An arginine on a short helix marked one end of the binding site on the archaeal UPF0179 protein DRN89_00065, offering both a positive charge and a long stem to pack against. From there the site ran across hydrophobic strand residues into neighboring loops. The binder was a helical miniprotein of 88 residues. All structures and binding effects described here were computed predictions, not measurements.

Target sequence: MSEKKITTFVGEAQAIEGLTFVFVGKTTECDECKLKPVCIDNLEKGRVYRVVSVKDKVHSCPIHKDHVRLVEVEIAPIDVLIDPNLAYEGAIITFTPLLCHEERCKYYRYCHPPGLNPGEKCRIIKVKKKVQCPIDGVLMKATVIPQL

Starting binder: NEKKERQYRFLKEFFERLIRRIREEGLDRIADEIEREIRRLESLGLEPLDLAYVAQMVFIRYLEDAPEHVIHAINETLSYVINEMERQ

A model of the two together, with the target as the first chain:
């Protein structure tokens, strides 16, 4: 599992232990910010992070209304659909979803999850339940962590 | 059922406020696109939490030409809303 903790700054609304967020990148104003190396440059655009601790230190930020608060984050667990034959807790697999174009599918977000791209390796941390995909047959809901 | 209906109302109120703020900035084309996508997503019959996650993915993917501050405001607010819904 990913156990690397990353120090960063988030807006006060996001400074909550357990909260997950998608890192959407910087704004132009961040290019001149003194905090850039520990706020923006340490995160990857498109990844999902989970706040694991909230610190006392704050700093002013032109982007966030009040201020930003120092936190530790880790790469967040991602819910996905995988091949049931690969669904063993602790296993490292390559995420290879059927890239179905059916946007009306209730499982769409598990085949096109935020924070994990097709072809990337991930560790299975929890196996949940089987579901029936009308195209790909029986699939397994699982929680994974990207292995970067 | 009552919990699920509260969650739908909570999420709907969020979308209405989001769209209003975007129109107040003069970004009517972006607001119209978001409004259209919200109606499409609501028609899918998803559970409220799944709807919030799919909305987040859709807005990040389909609003690539929106102003940077709009994308950040959407992302920040949706992450908070999702967290609140998960805490129930």
């Amino acid at each position: 599992m990913s156990e690397k903790k990353i120090t960063t700054f988030v807006g006060e609304a996001q400074a909550i232990e357990g909260l997950t967020f998608v890192f959407v990148g910087k704004t132009t104003e961040c290019d001149e910010c003194k905090l850039k190396p520990v706020c923006i440059d340490n995160l990857e655009k498109g990844r999902v992070y989970r706040v694991v601790s909230v610190k006392d230190k704050v700093h002013s930020c032109p982007i966030h209304k009040d201020h930003v608060r120092l936190v530790e984050v880790e790469i967040a667990p991602i819910d996905v659909l995988i091949d049931p034959n690969l669904a063993y807790e602790g296993a490292i697999i390559t995420f290879t979803p059927l890239l179905c174009h059916e946007e009306r599918c209730k499982y769409y977000r598990y085949c096109h999850p935020p924070g994990l791209n097709p072809g990337e390796k991930c560790r299975i941390i929890k196996v949940k339940k089987k579901v029936q995909c009308p195209i790909d047959g029986v699939l397994m809901k699982a929680t994974v962590i990207p292995q970067l | 059922n009552e919990k699920k209906e509260r969650q739908y109302r909570f999420l709907k109120e969020f979308f209405e406020r989001l769209i209003r703020r975007i129109r107040e900035e003069g970004l009517d084309r972006i607001a119209d696109e978001i409004e259209r996508e919200i109606r499409r997503l609501e028609s899918l019959g998803l559970e409220p939490l799944d709807l919030a996650y799919v909305a987040q993915m859709v807005f990040i993917r389909y609003l690539e030409d929106a102003p940077e501050h709009v994308i950040h405001a959407i992302n920040e607010t949706l992450s908070y809303v999702i967290n609140e819904m998960e805490r129930q």

In the starting model, binder helices 2 and 3 faced that arginine, R109, and the target's nearby E103 and R104. Helix 4 lay along target residues L19, F21, V22 and V24. A script chose the swaps, applying each step to the best design so far, called the incumbent.

Step 1 was D50Y+E68L. On binder helix 3, D50 had formed a salt bridge with target R109 and a hydrogen bond with Y110; on helix 4, E68 had touched target T27 and hydrogen-bonded to T28. The variant was predicted to bind far more weakly and could not be placed reliably. Removing both carboxylates probably cost those polar bonds, though neither swap was tested alone.

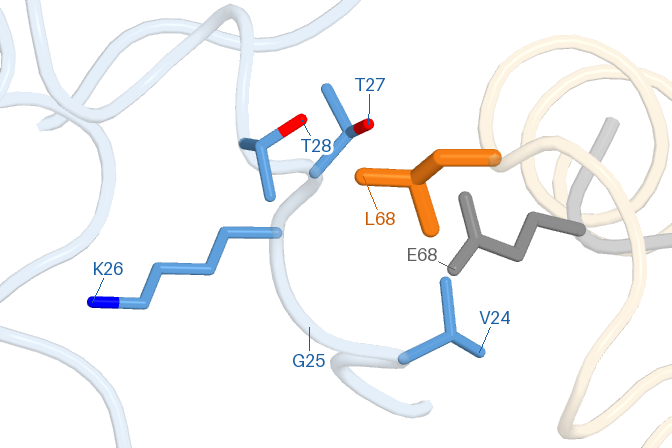
E68L beside target residues V24 to T28, with the old side chain gray, the new one orange and the target's residues blue. Throughout, dashed lines are the polar contacts of just the one model drawn; the description keeps to bonds found in a majority of the models.

Step 2, D50Y+N75F, changed the partner of target R109 along with binder N75, which had hydrogen-bonded to the target's V22 backbone and rested on V24. Predicted affinity was much lower, and no dependable pose emerged. Phenylalanine cannot reproduce an amide's hydrogen bond, so it may have left the target's backbone unsatisfied.

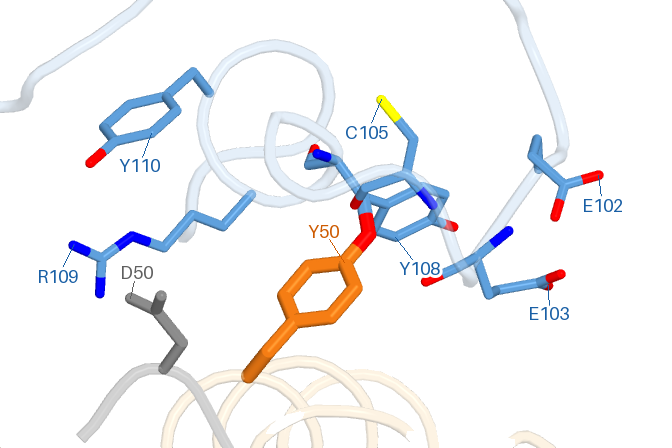
D50Y with target residues including E103, Y108, R109 and Y110.

Step 3 combined M57K+E68P+H72N+S79N. Binder M57 had lain on target P114, and E68 on T27 and T28. Binder H72 had contacted target V24, T27 and the G25 backbone, while S79 had met Q14 and F21. The set came out far behind in the prediction. With the pose uncertain and so many contacts altered together, the cause remained open.

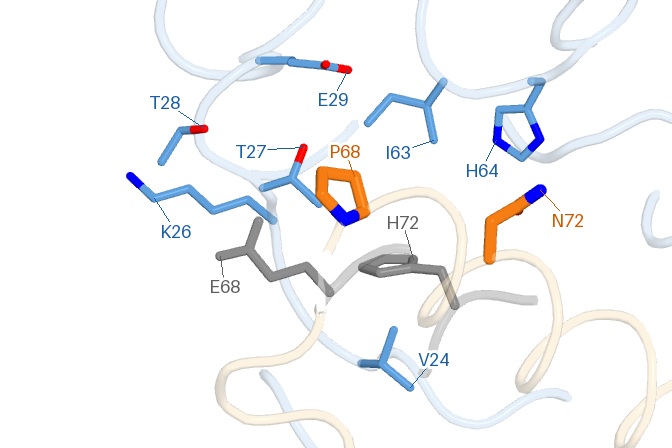
H72N and E68P near target V24, T27, T28 and I63.

In step 4, R40K+L46V replaced the helix 2 arginine paired with target E103 and a loop leucine resting on target K106. The pair was expected to hurt, and its contacts could not be assigned. Both swaps kept their chemical character but shortened the side chain, so reach may have mattered.

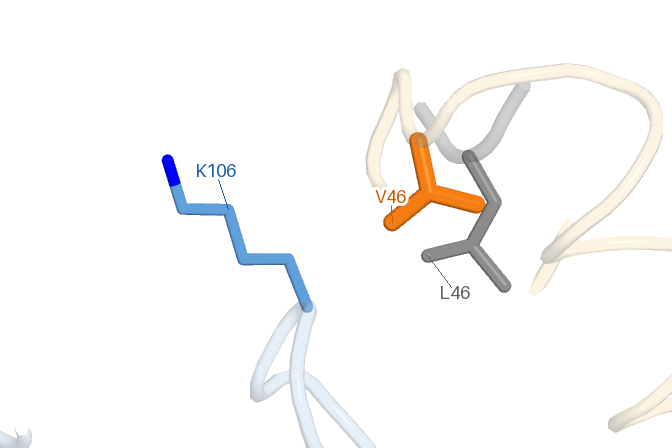
L46V beside target K106.

Step 5, R40L+R87M, exchanged the same partner of target E103 and a helix 4 arginine that had only grazed target I16. Binding was predicted to be far weaker, with no settled pose. Leucine cannot form a salt bridge, which made position 40 the likelier cause.

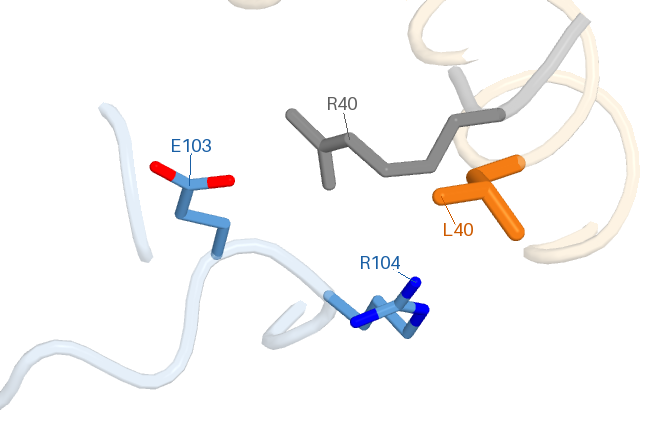
R40L facing target E103 and R104.

Step 6 introduced L44E+I60Y where the binder's leucine had leaned on target R104 and its isoleucine on V22. This was predicted to be severely damaging, and the model gave no trustworthy placement. Glutamate may have made a poor partner for the arginine's nonpolar stem, or tyrosine may have crowded the strand.

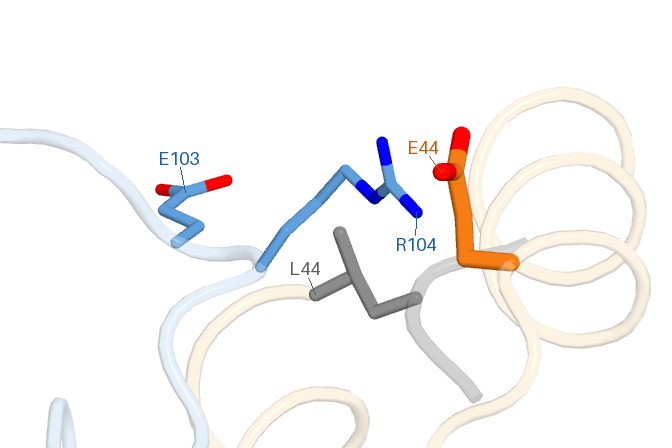
L44E next to target E103 and R104.

Step 7 was R40F+Y53L+Q56N+M57R. The old binder residues had, respectively, paired with target E103, covered R109, brushed V22 and touched P114. Predicted affinity fell steeply. No reliable geometry was available, but losing the salt bridge and the ring against target R109 offered a plausible explanation.

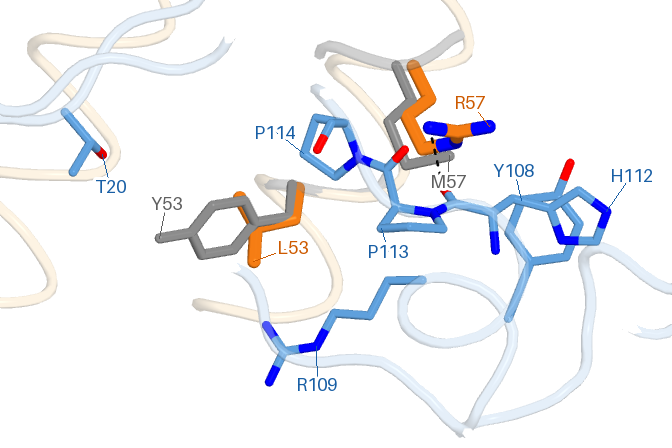
M57R and Y53L near target Y108, R109, H112 and P114.

Step 8, R61K+S79N, altered a helix 3 arginine at the fringe of target Y108 and H112, and the serine that had hydrogen-bonded to target Q14 beside F21. The variant finished far behind in the prediction, without a credible pose. The contacts did not explain so large a loss from such modest swaps.

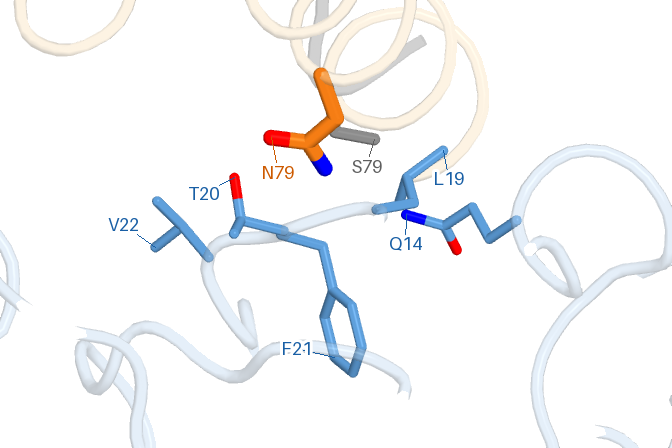
S79N among target Q14 and L19 to V22.

Step 9 made I71T+Y80H on helix 4, where the isoleucine had sat against target V24 and the tyrosine against I16. The swaps were expected to hurt badly, and the binder's position was unresolved. Smaller, more polar side chains probably covered these hydrophobic residues less well.

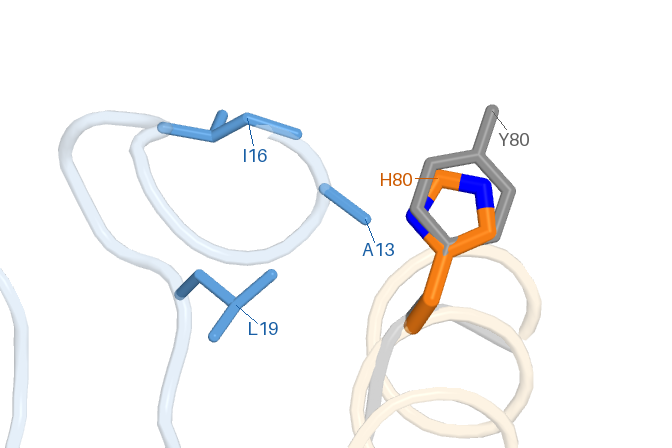
Y80H with target A13, I16 and L19.

In step 10, L46M+E76S changed the binder residues lying against target K106 and Q14. Predicted affinity was again much lower, with no clear pose. Serine may have been too short to reach the glutamine, although the flexible methionine could also have contributed.

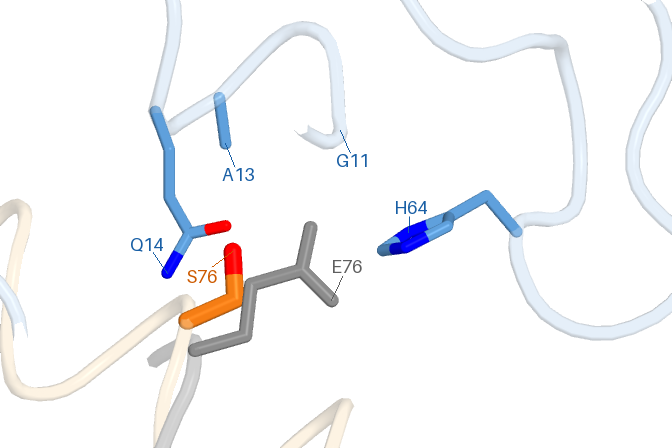
E76S near target G11, A13, Q14 and H64.

Step 11 brought together L44E+L46F+Y53W+E68N, at positions that had contacted target R104, K106, R109 and the T27–T28 loop, respectively. The design was predicted to bind more weakly. Its placement was too uncertain to show whether the larger rings, the added charge or the shorter residue at 68 was responsible.

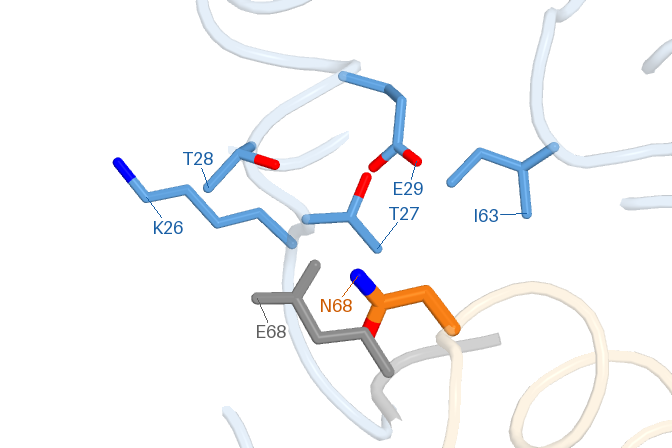
E68N beside target K26 to E29 and I63.

Step 12 was R40K+I71A+E76R+Y80Q, replacing the binder's partners for target E103, V24, Q14 and I16. It was predicted to be very damaging and yielded no firm pose. Reduced hydrophobic cover and the charge reversal at 76 were both possible causes. The starting design remained the incumbent.

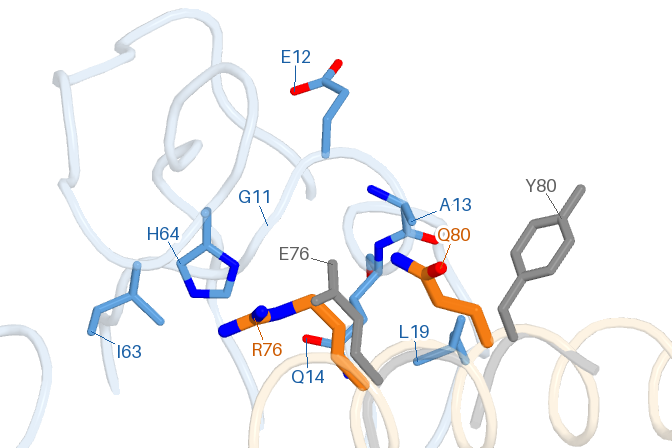
E76R and Y80Q, laid onto the earlier design's pose, near target A13, Q14, L19 and H64.

Step 13 made V54L+Q56R on helix 3. The valine had touched target R109, and the glutamine had only skimmed V22. The variant was predicted to bind more tightly and became the incumbent. Binder L54 reached target Y108 as well as R109, and R56 lay against V22, although binder H72 lost its contact with T27. The longer side chains probably filled space at the interface, with arginine's stem serving as a nonpolar surface. Neither swap could be credited alone.

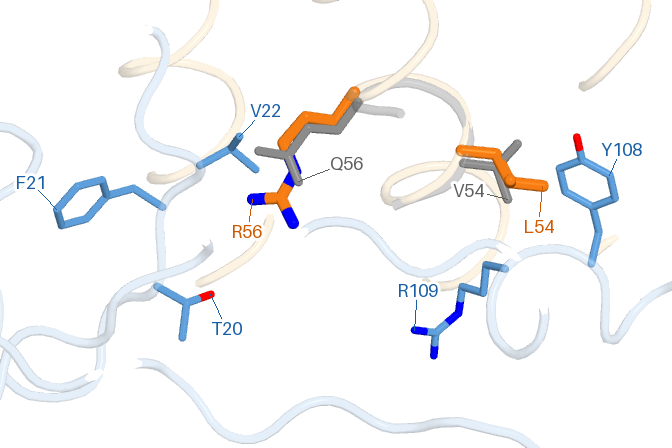
V54L and Q56R with target T20 to V22, Y108 and R109.

Step 14 applied E68P+S79N. In the incumbent, binder E68 had rested on target T27 and hydrogen-bonded to it and the T28 backbone, while S79 had touched F21. The pair came out ahead in the prediction and was carried forward. Binder P68 fitted against target T27 and I63, and N79 kept the F21 contact while hydrogen-bonding to Q14. Proline's compact ring may have suited both this patch and the early part of helix 4. Both swaps had appeared in losing designs, so their effects seemed to depend on the surrounding sequence.

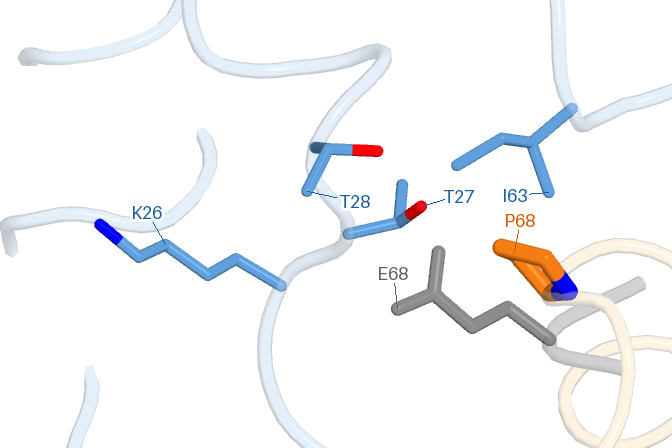
E68P beside target K26, T27, T28 and I63.

Step 15 was M57R+I71L. By then binder M57 had no persistent target contact, while I71 still sat on target V24. The swaps were predicted to be advantageous, and both were kept. Binder R57 hydrogen-bonded to the target's H112 backbone, L71 preserved the V24 contact, and Y53 gained one with P114. A long donor reaching a backbone carbonyl was a plausible source of the gain, though leucine's share was unknown. The same arginine had been present in step 7, suggesting that its companions or the earlier background caused that loss.

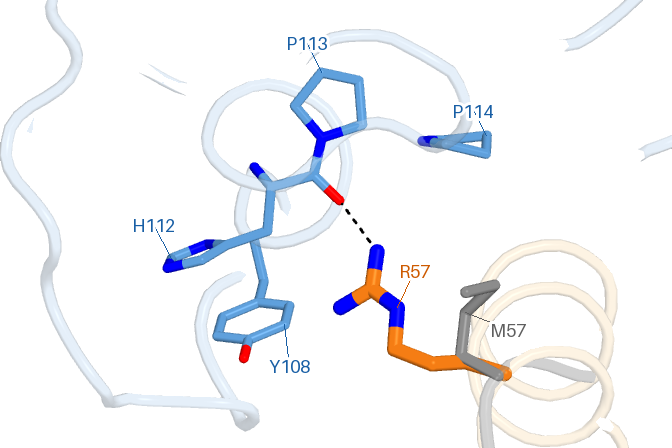
M57R near target Y108 and H112 to P114.

Step 16 combined L18E+L49I+A52L+H72Y. Binder L18 and A52 had made no lasting target contact, L49 had brushed target R109, and H72 had lain against V24 and I63. Predicted affinity was higher, and all four swaps entered the incumbent. Binder Y72 retained that packing and hydrogen-bonded to the target's G25 backbone, as histidine had at the start; elsewhere, binder L46 gained contact with target R104. The other swapped residues added no contacts, making tyrosine the likeliest contributor, although effects on the binder's fold could not be excluded.

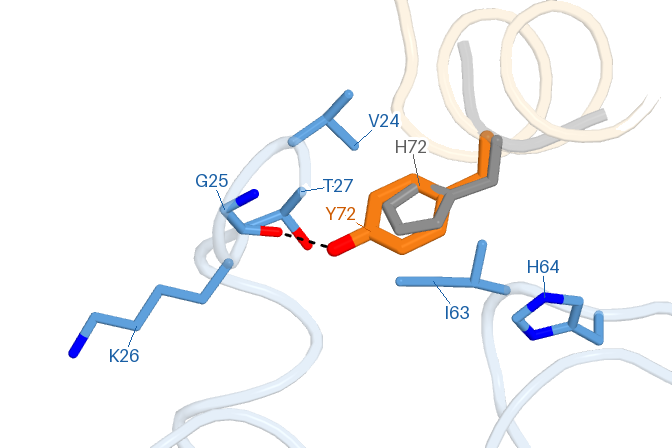
H72Y among target V24 to T27, I63 and H64.

Step 17 introduced L44W+E76Y. Binder L44 had leaned on target R104, while E76 had touched Q14, made a backbone hydrogen bond with it and hydrogen-bonded to target H64. The variant was predicted to bind more weakly and was dropped. Binder W44 touched target E103 and R104, and Y76 touched A13 and Q14, but the hydrogen bonds at 76 disappeared. Binder I60 also lost target V22, and Y80 lost I16. The bulky rings may have shifted the helices while sacrificing polar bonds.

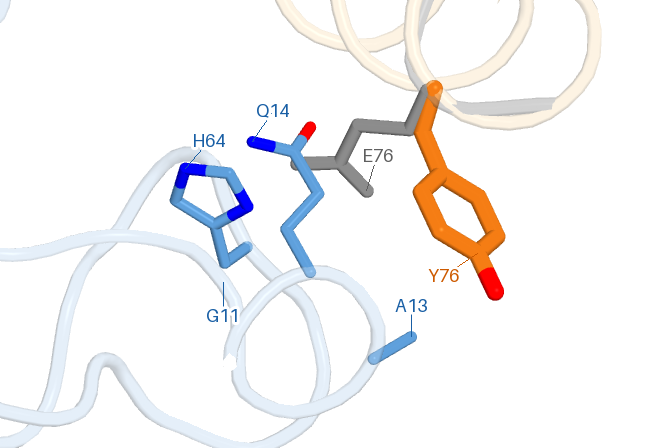
E76Y with target G11, A13, Q14 and H64.

The best design overall was the one from step 16, carrying L18E+L49I+A52L+V54L+Q56R+M57R+E68P+I71L+H72Y+S79N. It came out far ahead of the start in the prediction, with a confidently modelled interface.

Final binder: NEKKERQYRFLKEFFEREIRRIREEGLDRIADEIEREIRRLESLGLEPIDLLYLARRVFIRYLEDAPPHVLYAINETLNYVINEMERQ

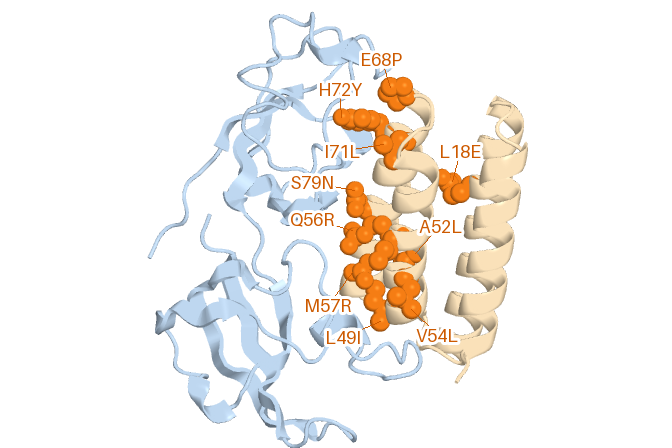
The final complex, with the target pale blue, the binder pale orange and side chains that differ from the start as orange spheres.

Around the target's R109, the predictions favored complementary charges backed by packing: binder D50 paired with that arginine, and binder R40 with target E103. Binder Y53 covered target R109 and P114, L54 finished against E103 and Y108, and leucines at 44 and 46 met R104. An arginine at binder position 57 reached the target's H112 backbone.

Along the strands and loops, they favored nonpolar cover with well-placed hydrogen bonds. Binder R56, I60 and L71 covered target V22 and V24, P68 fitted against T27, E29 and I63, and Y72 combined packing with a bond to the G25 backbone. Binder N79 and Y80 rested on target F21 and I16. The binder's asparagines at 75 and 83 bonded to the target backbone at V22 and T20, while its glutamates at 64 and 76 engaged target K45 and H64.

The predictions disfavored every combination that replaced binder R40, D50 or E76, altered the leucines at 44 or 46, or put small or more polar residues at 71 and 80. Because swaps always came in groups, these were cautions about combinations, and a swap from a losing set could still belong in a design predicted to bind more tightly.